Single substitutions in a minibinder against a hemerythrin-like domain

The target is a hemerythrin-like domain-containing protein from Chitinophagaceae.

Target sequence: MEHSRSLQVLSWQHKEDRLKCREFLRDIQQQRDKSTIRQRIVQFWKNELQKHVDAEEAILFPFLQKHQFSYNYINVLKREHDTIRLLAERLSRNDEDYYLYKAFIKLVDQHSHFEDEIIFRKMEEDIPQHELSQLNVSMAAVTK

Starting binder sequence: SLEARHRRLGRQIQLYKRDIRATQEEIAEVEAKADGLDPEDGDQGKERRKARQYAKDLKIALGPLKLHLAIVQGMYEETEREIQQ

All structures and binding outcomes described here are computed predictions, not experimental measurements.

The R8M substitution, in the binder's first helix, is predicted to diminish binding sharply relative to the starting design, which serves as the baseline. Arg8 packs against target Arg121 and forms a salt bridge with target Glu125. Methionine keeps the packing but is uncharged, and the lost bridge probably contributes to the decline, although contacts also shift elsewhere.

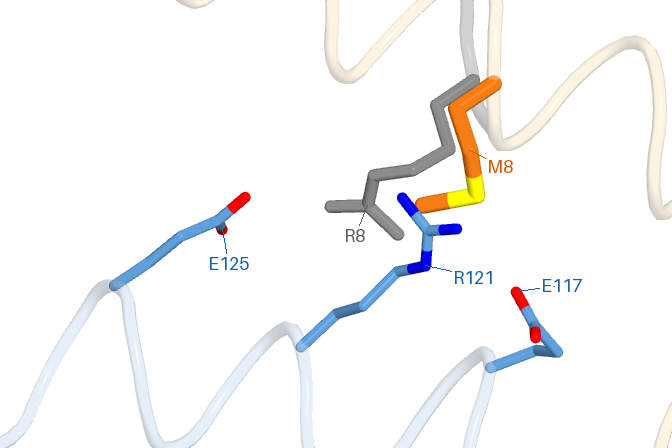
R8M with target Glu117, Arg121 and Glu125, showing the old side chain in gray, the new one in orange and target residues in blue. Dashes in these pictures mark polar contacts in a single prediction; only those that persist from model to model count as bonds in the text.

In the second helix, I60K is predicted to diminish binding greatly. Ile60 only grazes target Thr83, and lysine only grazes target Leu86. The cost may be indirect, since the binder's neighboring Ala61 loses its packing on target Lys106 and its backbone hydrogen bond to target Gln110.

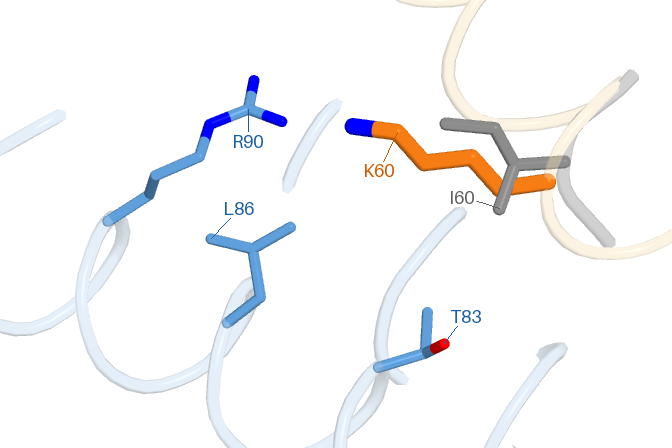
I60K with target Thr83, Leu86 and Arg90.

The D57G mutant leaves predicted binding essentially unchanged and is not kept. Glycine gives up the salt bridge from Asp57 to target Arg90 and most of the contact with target Ala103. The bridge appears dispensable, or is offset by gains such as a hydrogen bond from binder Tyr54 to target Lys102.

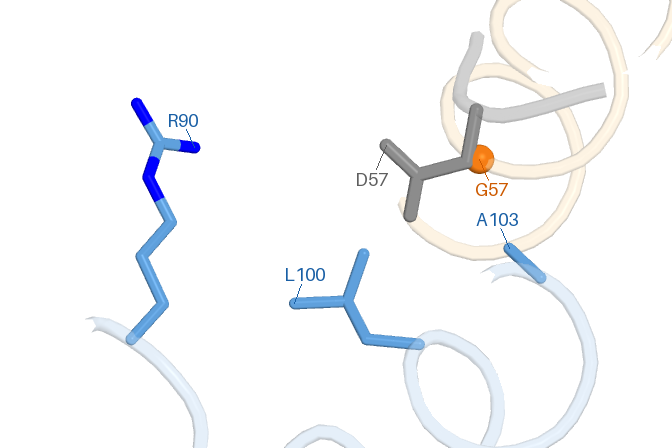
D57G with target Arg90, Leu100 and Ala103.

Y54E has little effect on predicted binding, and the baseline stands. Tyr54 lies against target Tyr99, Lys102 and Ala103, but the mutant docks differently, with Glu54 packing and hydrogen bonding to target Tyr73 and forming a salt bridge with target Lys122. The result therefore says little about whether the original pose can spare the aromatic ring.

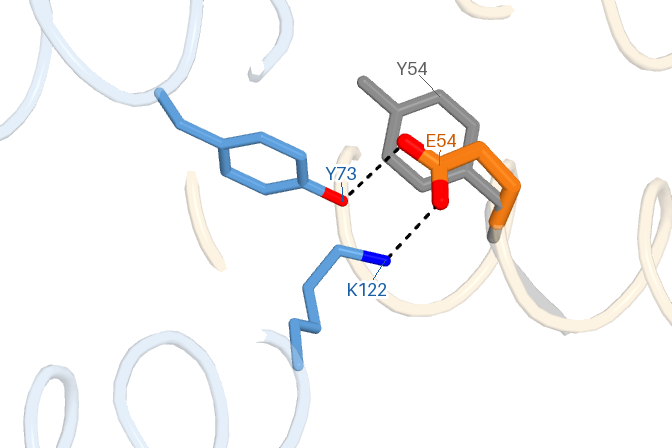
Y54E with target Tyr73 and Lys122, the old binder superimposed on the new pose.

A large drop in binding is predicted for R5Y. Arg5, near the start of the first helix, packs on target Glu125 and pairs with its charge. With tyrosine there, the complex cannot be modelled reliably, so the contacts do not reveal the cause.

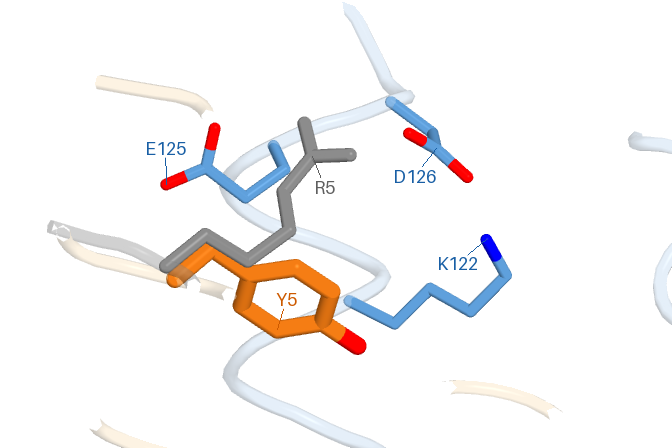
R5Y with target Lys122, Glu125 and Asp126.

E47L is predicted neither to boost nor to diminish binding appreciably, and is set aside. Glu47, in the second helix, just brushes target Tyr99, and leucine finds no consistent partner. The position seems too peripheral for a hydrophobic side chain to help.

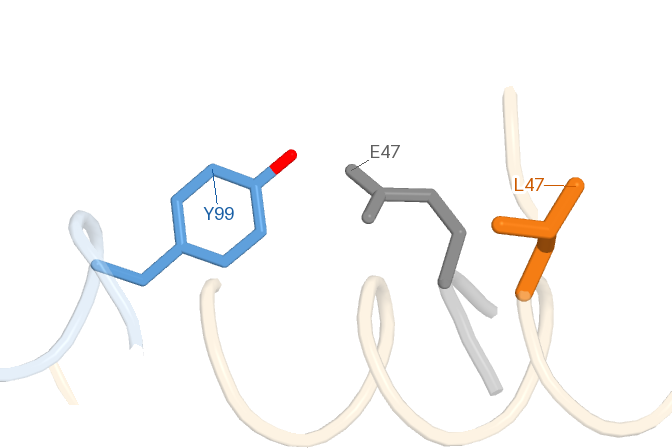
E47L with target Tyr99.

The Q53I mutant is predicted to diminish binding. Gln53, also in the second helix, has a marginal contact with target Arg90, whereas isoleucine has no stable contact. Binder Thr23 loses its hydrogen bond to target Lys106, and binder Lys50 and Ala51 lose packing on target Asp97 and Tyr99. D57G tolerates those same losses, so the contacts leave this result unexplained.

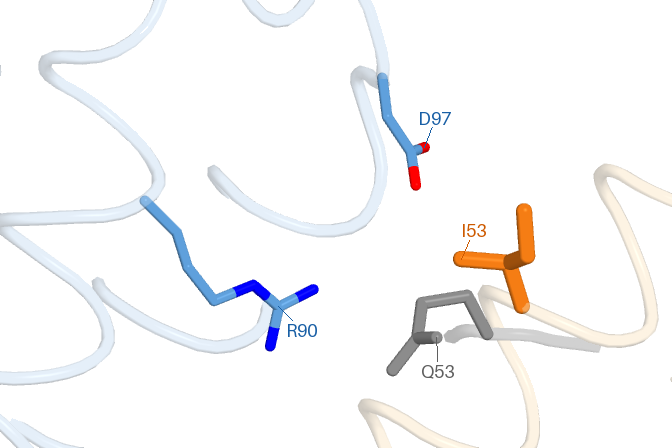
Q53I with target Arg90 and Asp97.

V72A is predicted to boost binding and becomes the baseline. Val72, in the second helix, packs on target Ile118, which alanine scarcely reaches. In exchange, binder Tyr16 gains packing on target His113 and binder Glu26 forms a salt bridge with target Lys102. The smaller side chain may let the first helix settle more favorably against the target.

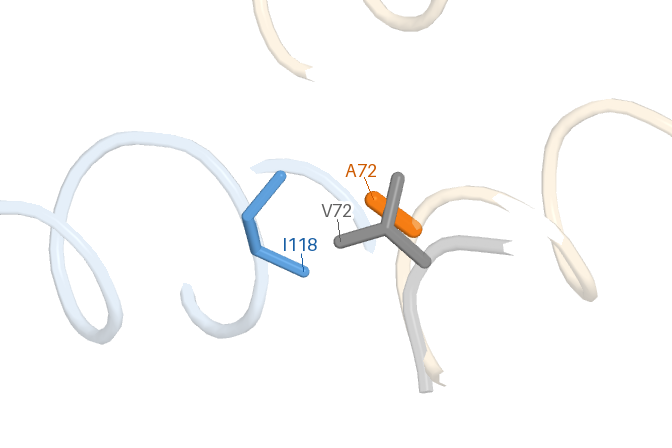
V72A with target Ile118.

Against this baseline, A61L is predicted to diminish binding markedly. Leucine packs on target Lys106 and Leu107 as Ala61 does, but the backbone hydrogen bond to target Gln110 disappears. Binder Asp19 also loses a salt bridge to target Lys106, and binder Thr23 loses its contacts with the same lysine. The larger side chain probably hinders the close approach these interactions need.

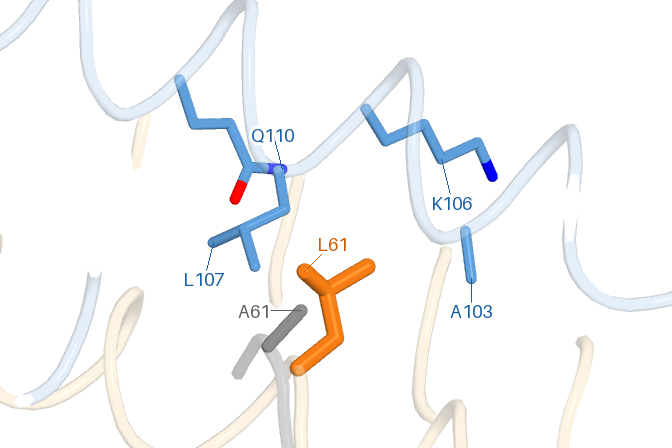
A61L with target Ala103, Lys106, Leu107 and Gln110.

For H68I, the prediction is a steep loss of binding. His68, in the second helix, hydrogen bonds to target Glu80 and packs on target Phe114, and the mutant yields no trustworthy pose. Histidine plausibly suits this mixed site because it offers both a polar nitrogen and a flat ring, which isoleucine lacks.

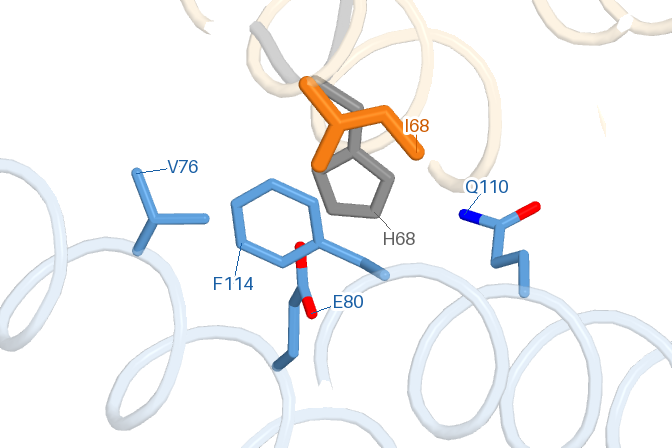
H68I with target Val76, Glu80, Gln110 and Phe114, the mutant superimposed on the earlier design's pose.

The E26Y substitution is predicted to diminish binding severely. Glu26 reaches from the first helix to form a salt bridge with target Lys102, and with tyrosine the placement of the binder becomes uncertain. Either the missing charge or the added bulk could be responsible.

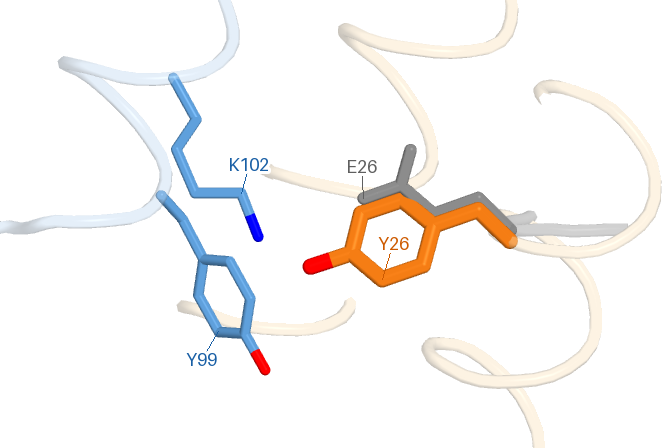
E26Y with target Tyr99 and Lys102, the mutant superimposed on the earlier design's pose.

Q53E is predicted to diminish binding substantially. In this baseline Gln53 packs on target Arg90, but glutamate, instead of pairing with that arginine, lies close to the like charge of target Asp97. Binder Asp19 and Thr23 also lose their interactions with target Lys106. Repulsion may add to the cost, but since isoleucine also fares poorly, the neutral, polar glutamine may itself matter.

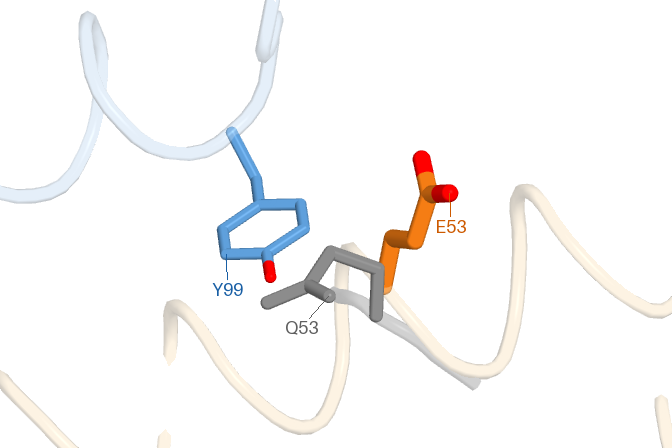
Q53E with target Tyr99, the old binder superimposed on the new pose.

With Y16W, predicted binding falls considerably. Tyr16, in the first helix, packs on target His113 and Ile118, and tryptophan keeps this packing while adding target Phe114. However, binder Gln12 loses its packing on target Ile118, and binder Ala61 its packing on target Lys106. The larger ring seems to gain local contact at the expense of the overall fit.

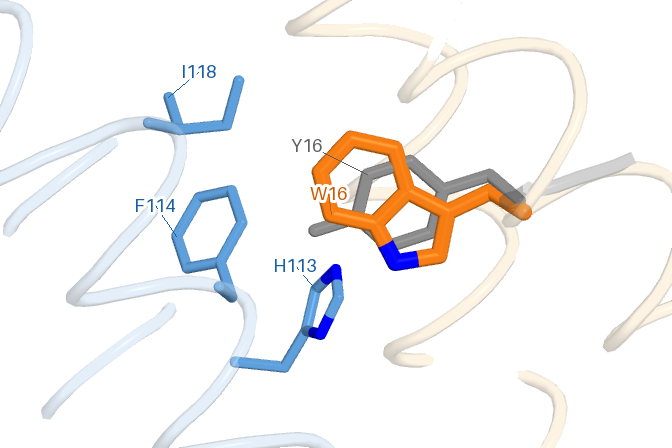
Y16W with target His113, Phe114 and Ile118.

The P64F mutant is predicted to boost binding and is carried forward with V72A as the baseline. Pro64 packs only on target Glu80, whereas phenylalanine spreads across target Arg79, Glu80, Thr83 and Leu107. The ring probably fills vacant space against the leucine and the nonpolar portions of the other side chains. Removing a proline may also steady the second helix.

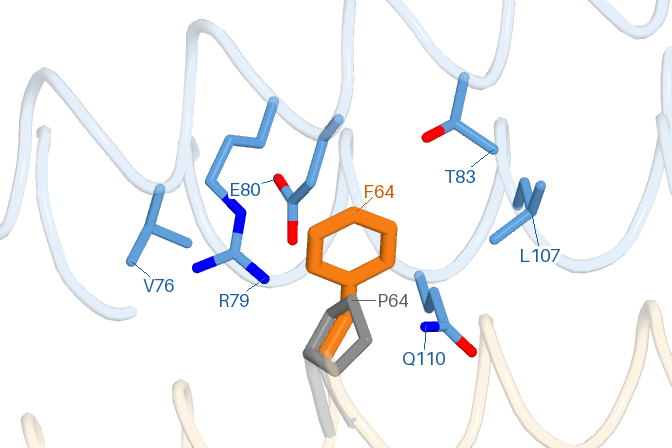
P64F with target Val76, Arg79, Glu80, Thr83, Leu107 and Gln110.

Y16Q leaves predicted binding about level with this baseline and is not adopted. The packing of Tyr16 on target His113 and Ile118 gives way to faint contacts with target Phe114 and Ile118, and binder Lys33 loses a hydrogen bond to target Tyr99. Taken with Y16W, this suggests that the position tolerates losing its ring better than enlarging it.

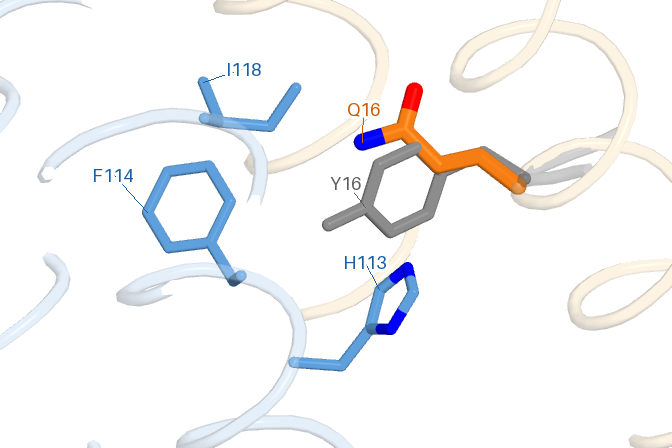
Y16Q with target His113, Phe114 and Ile118.

No appreciable change in binding is predicted for L67A, so the leucine stays. Leu67, in the second helix, packs on target Val76, and alanine still does. A methyl group appears to be enough for this hydrophobic contact.

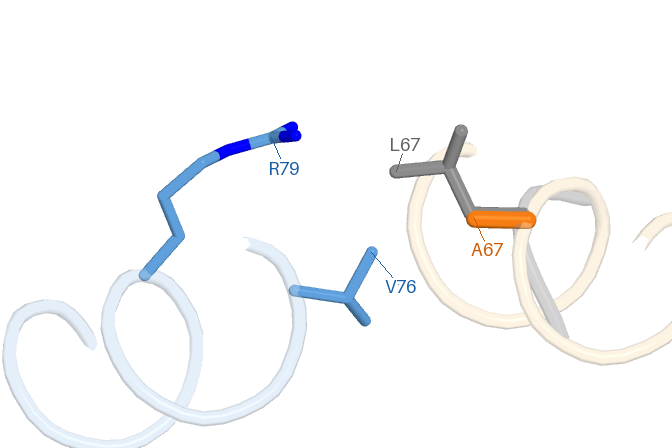
L67A with target Val76 and Arg79.

The R5A substitution is predicted to leave binding much as it is, and is not retained. Alanine gives up the salt bridge and nearly all the packing of Arg5 with target Glu125, while binder Glu78 gains a salt bridge to target Lys122. The arginine is thus expendable in this baseline, which suggests that R5Y, though made in the starting design, suffers more from the tyrosine than from the lost charge.

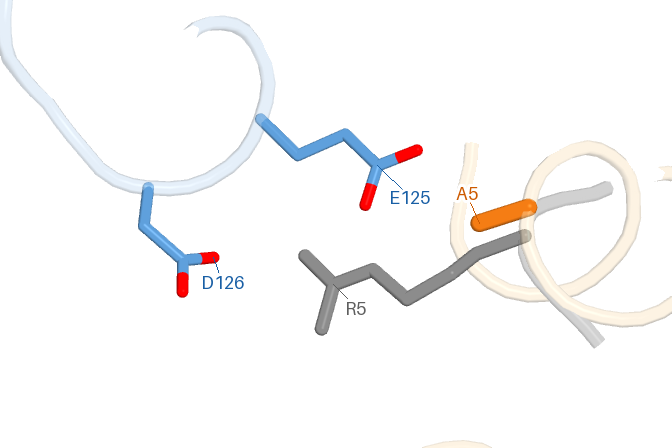
R5A with target Glu125 and Asp126.

E47V makes no real difference to predicted binding, and the baseline is unchanged. Like leucine, valine exchanges the glancing contact of Glu47 with target Tyr99 for no lasting contact, as expected at the edge of an interface.

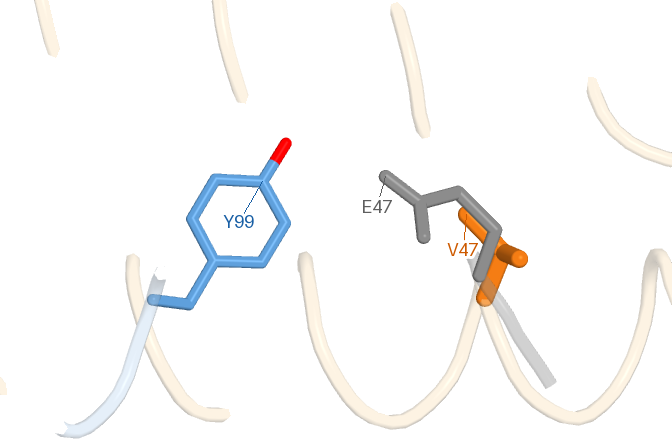
E47V with target Tyr99.

Predicted binding holds steady with Q12N, which is not taken up. Asparagine reproduces both the hydrogen bond of Gln12 to target His113 and its packing on target Ile118. Either length of amide side chain apparently serves at this first-helix position.

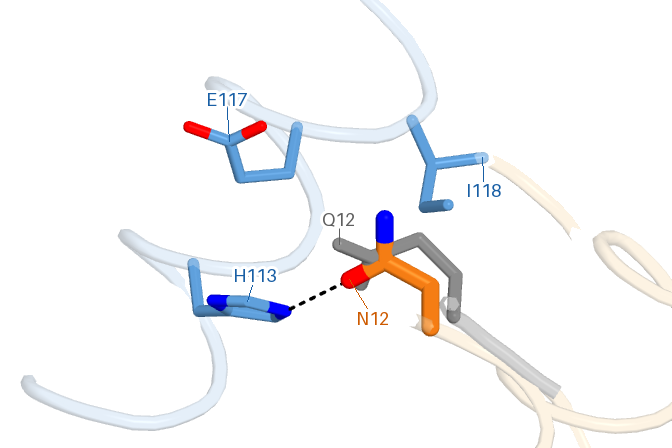
Q12N with target His113, Glu117 and Ile118.

The best design overall is P64F/V72A. It has a confidently modelled interface and is predicted to bind far better than the starting design.

Final binder sequence: SLEARHRRLGRQIQLYKRDIRATQEEIAEVEAKADGLDPEDGDQGKERRKARQYAKDLKIALGFLKLHLAIAQGMYEETEREIQQ

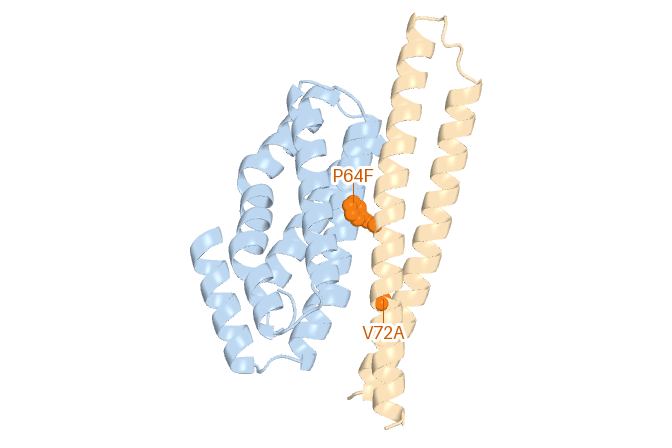
The final complex, with the target in pale blue, the binder in pale orange and the side chains that differ from the start as orange spheres.

The predictions favor a binder whose second helix fits closely along this target. An aromatic ring at binder position 64 covers target Arg79, Glu80, Thr83 and Leu107, and histidine at 68 serves both target Glu80 and Phe114. Alanine is preferred to leucine at 61, where the backbone hydrogen bonds to target Gln110, and to valine at 72, beside target Ile118. Isoleucine is favored over lysine at 60, and glutamine over isoleucine or glutamate at 53. Binder Tyr54, Ile71 and Met75 extend the packing over target Tyr99, Tyr73 and Ile118, though their individual contributions are not established.

On the first helix, the predictions favor arginine at 8 to pair with target Glu125, an amide at 12 to hydrogen bond with target His113, and glutamate over tyrosine at 26. Binder Thr23 hydrogen bonds to target Lys106, a contact lost in several of the poorer mutants but also in a neutral one. Positions 47, 57 and 67 tolerate the substitutions tried, as do 5 with alanine and 16 with glutamine. The predictions disfavor bulk where the fit seems already close, as with tryptophan at 16 or leucine at 61, along with tyrosine at 5 and a negative charge near target Asp97.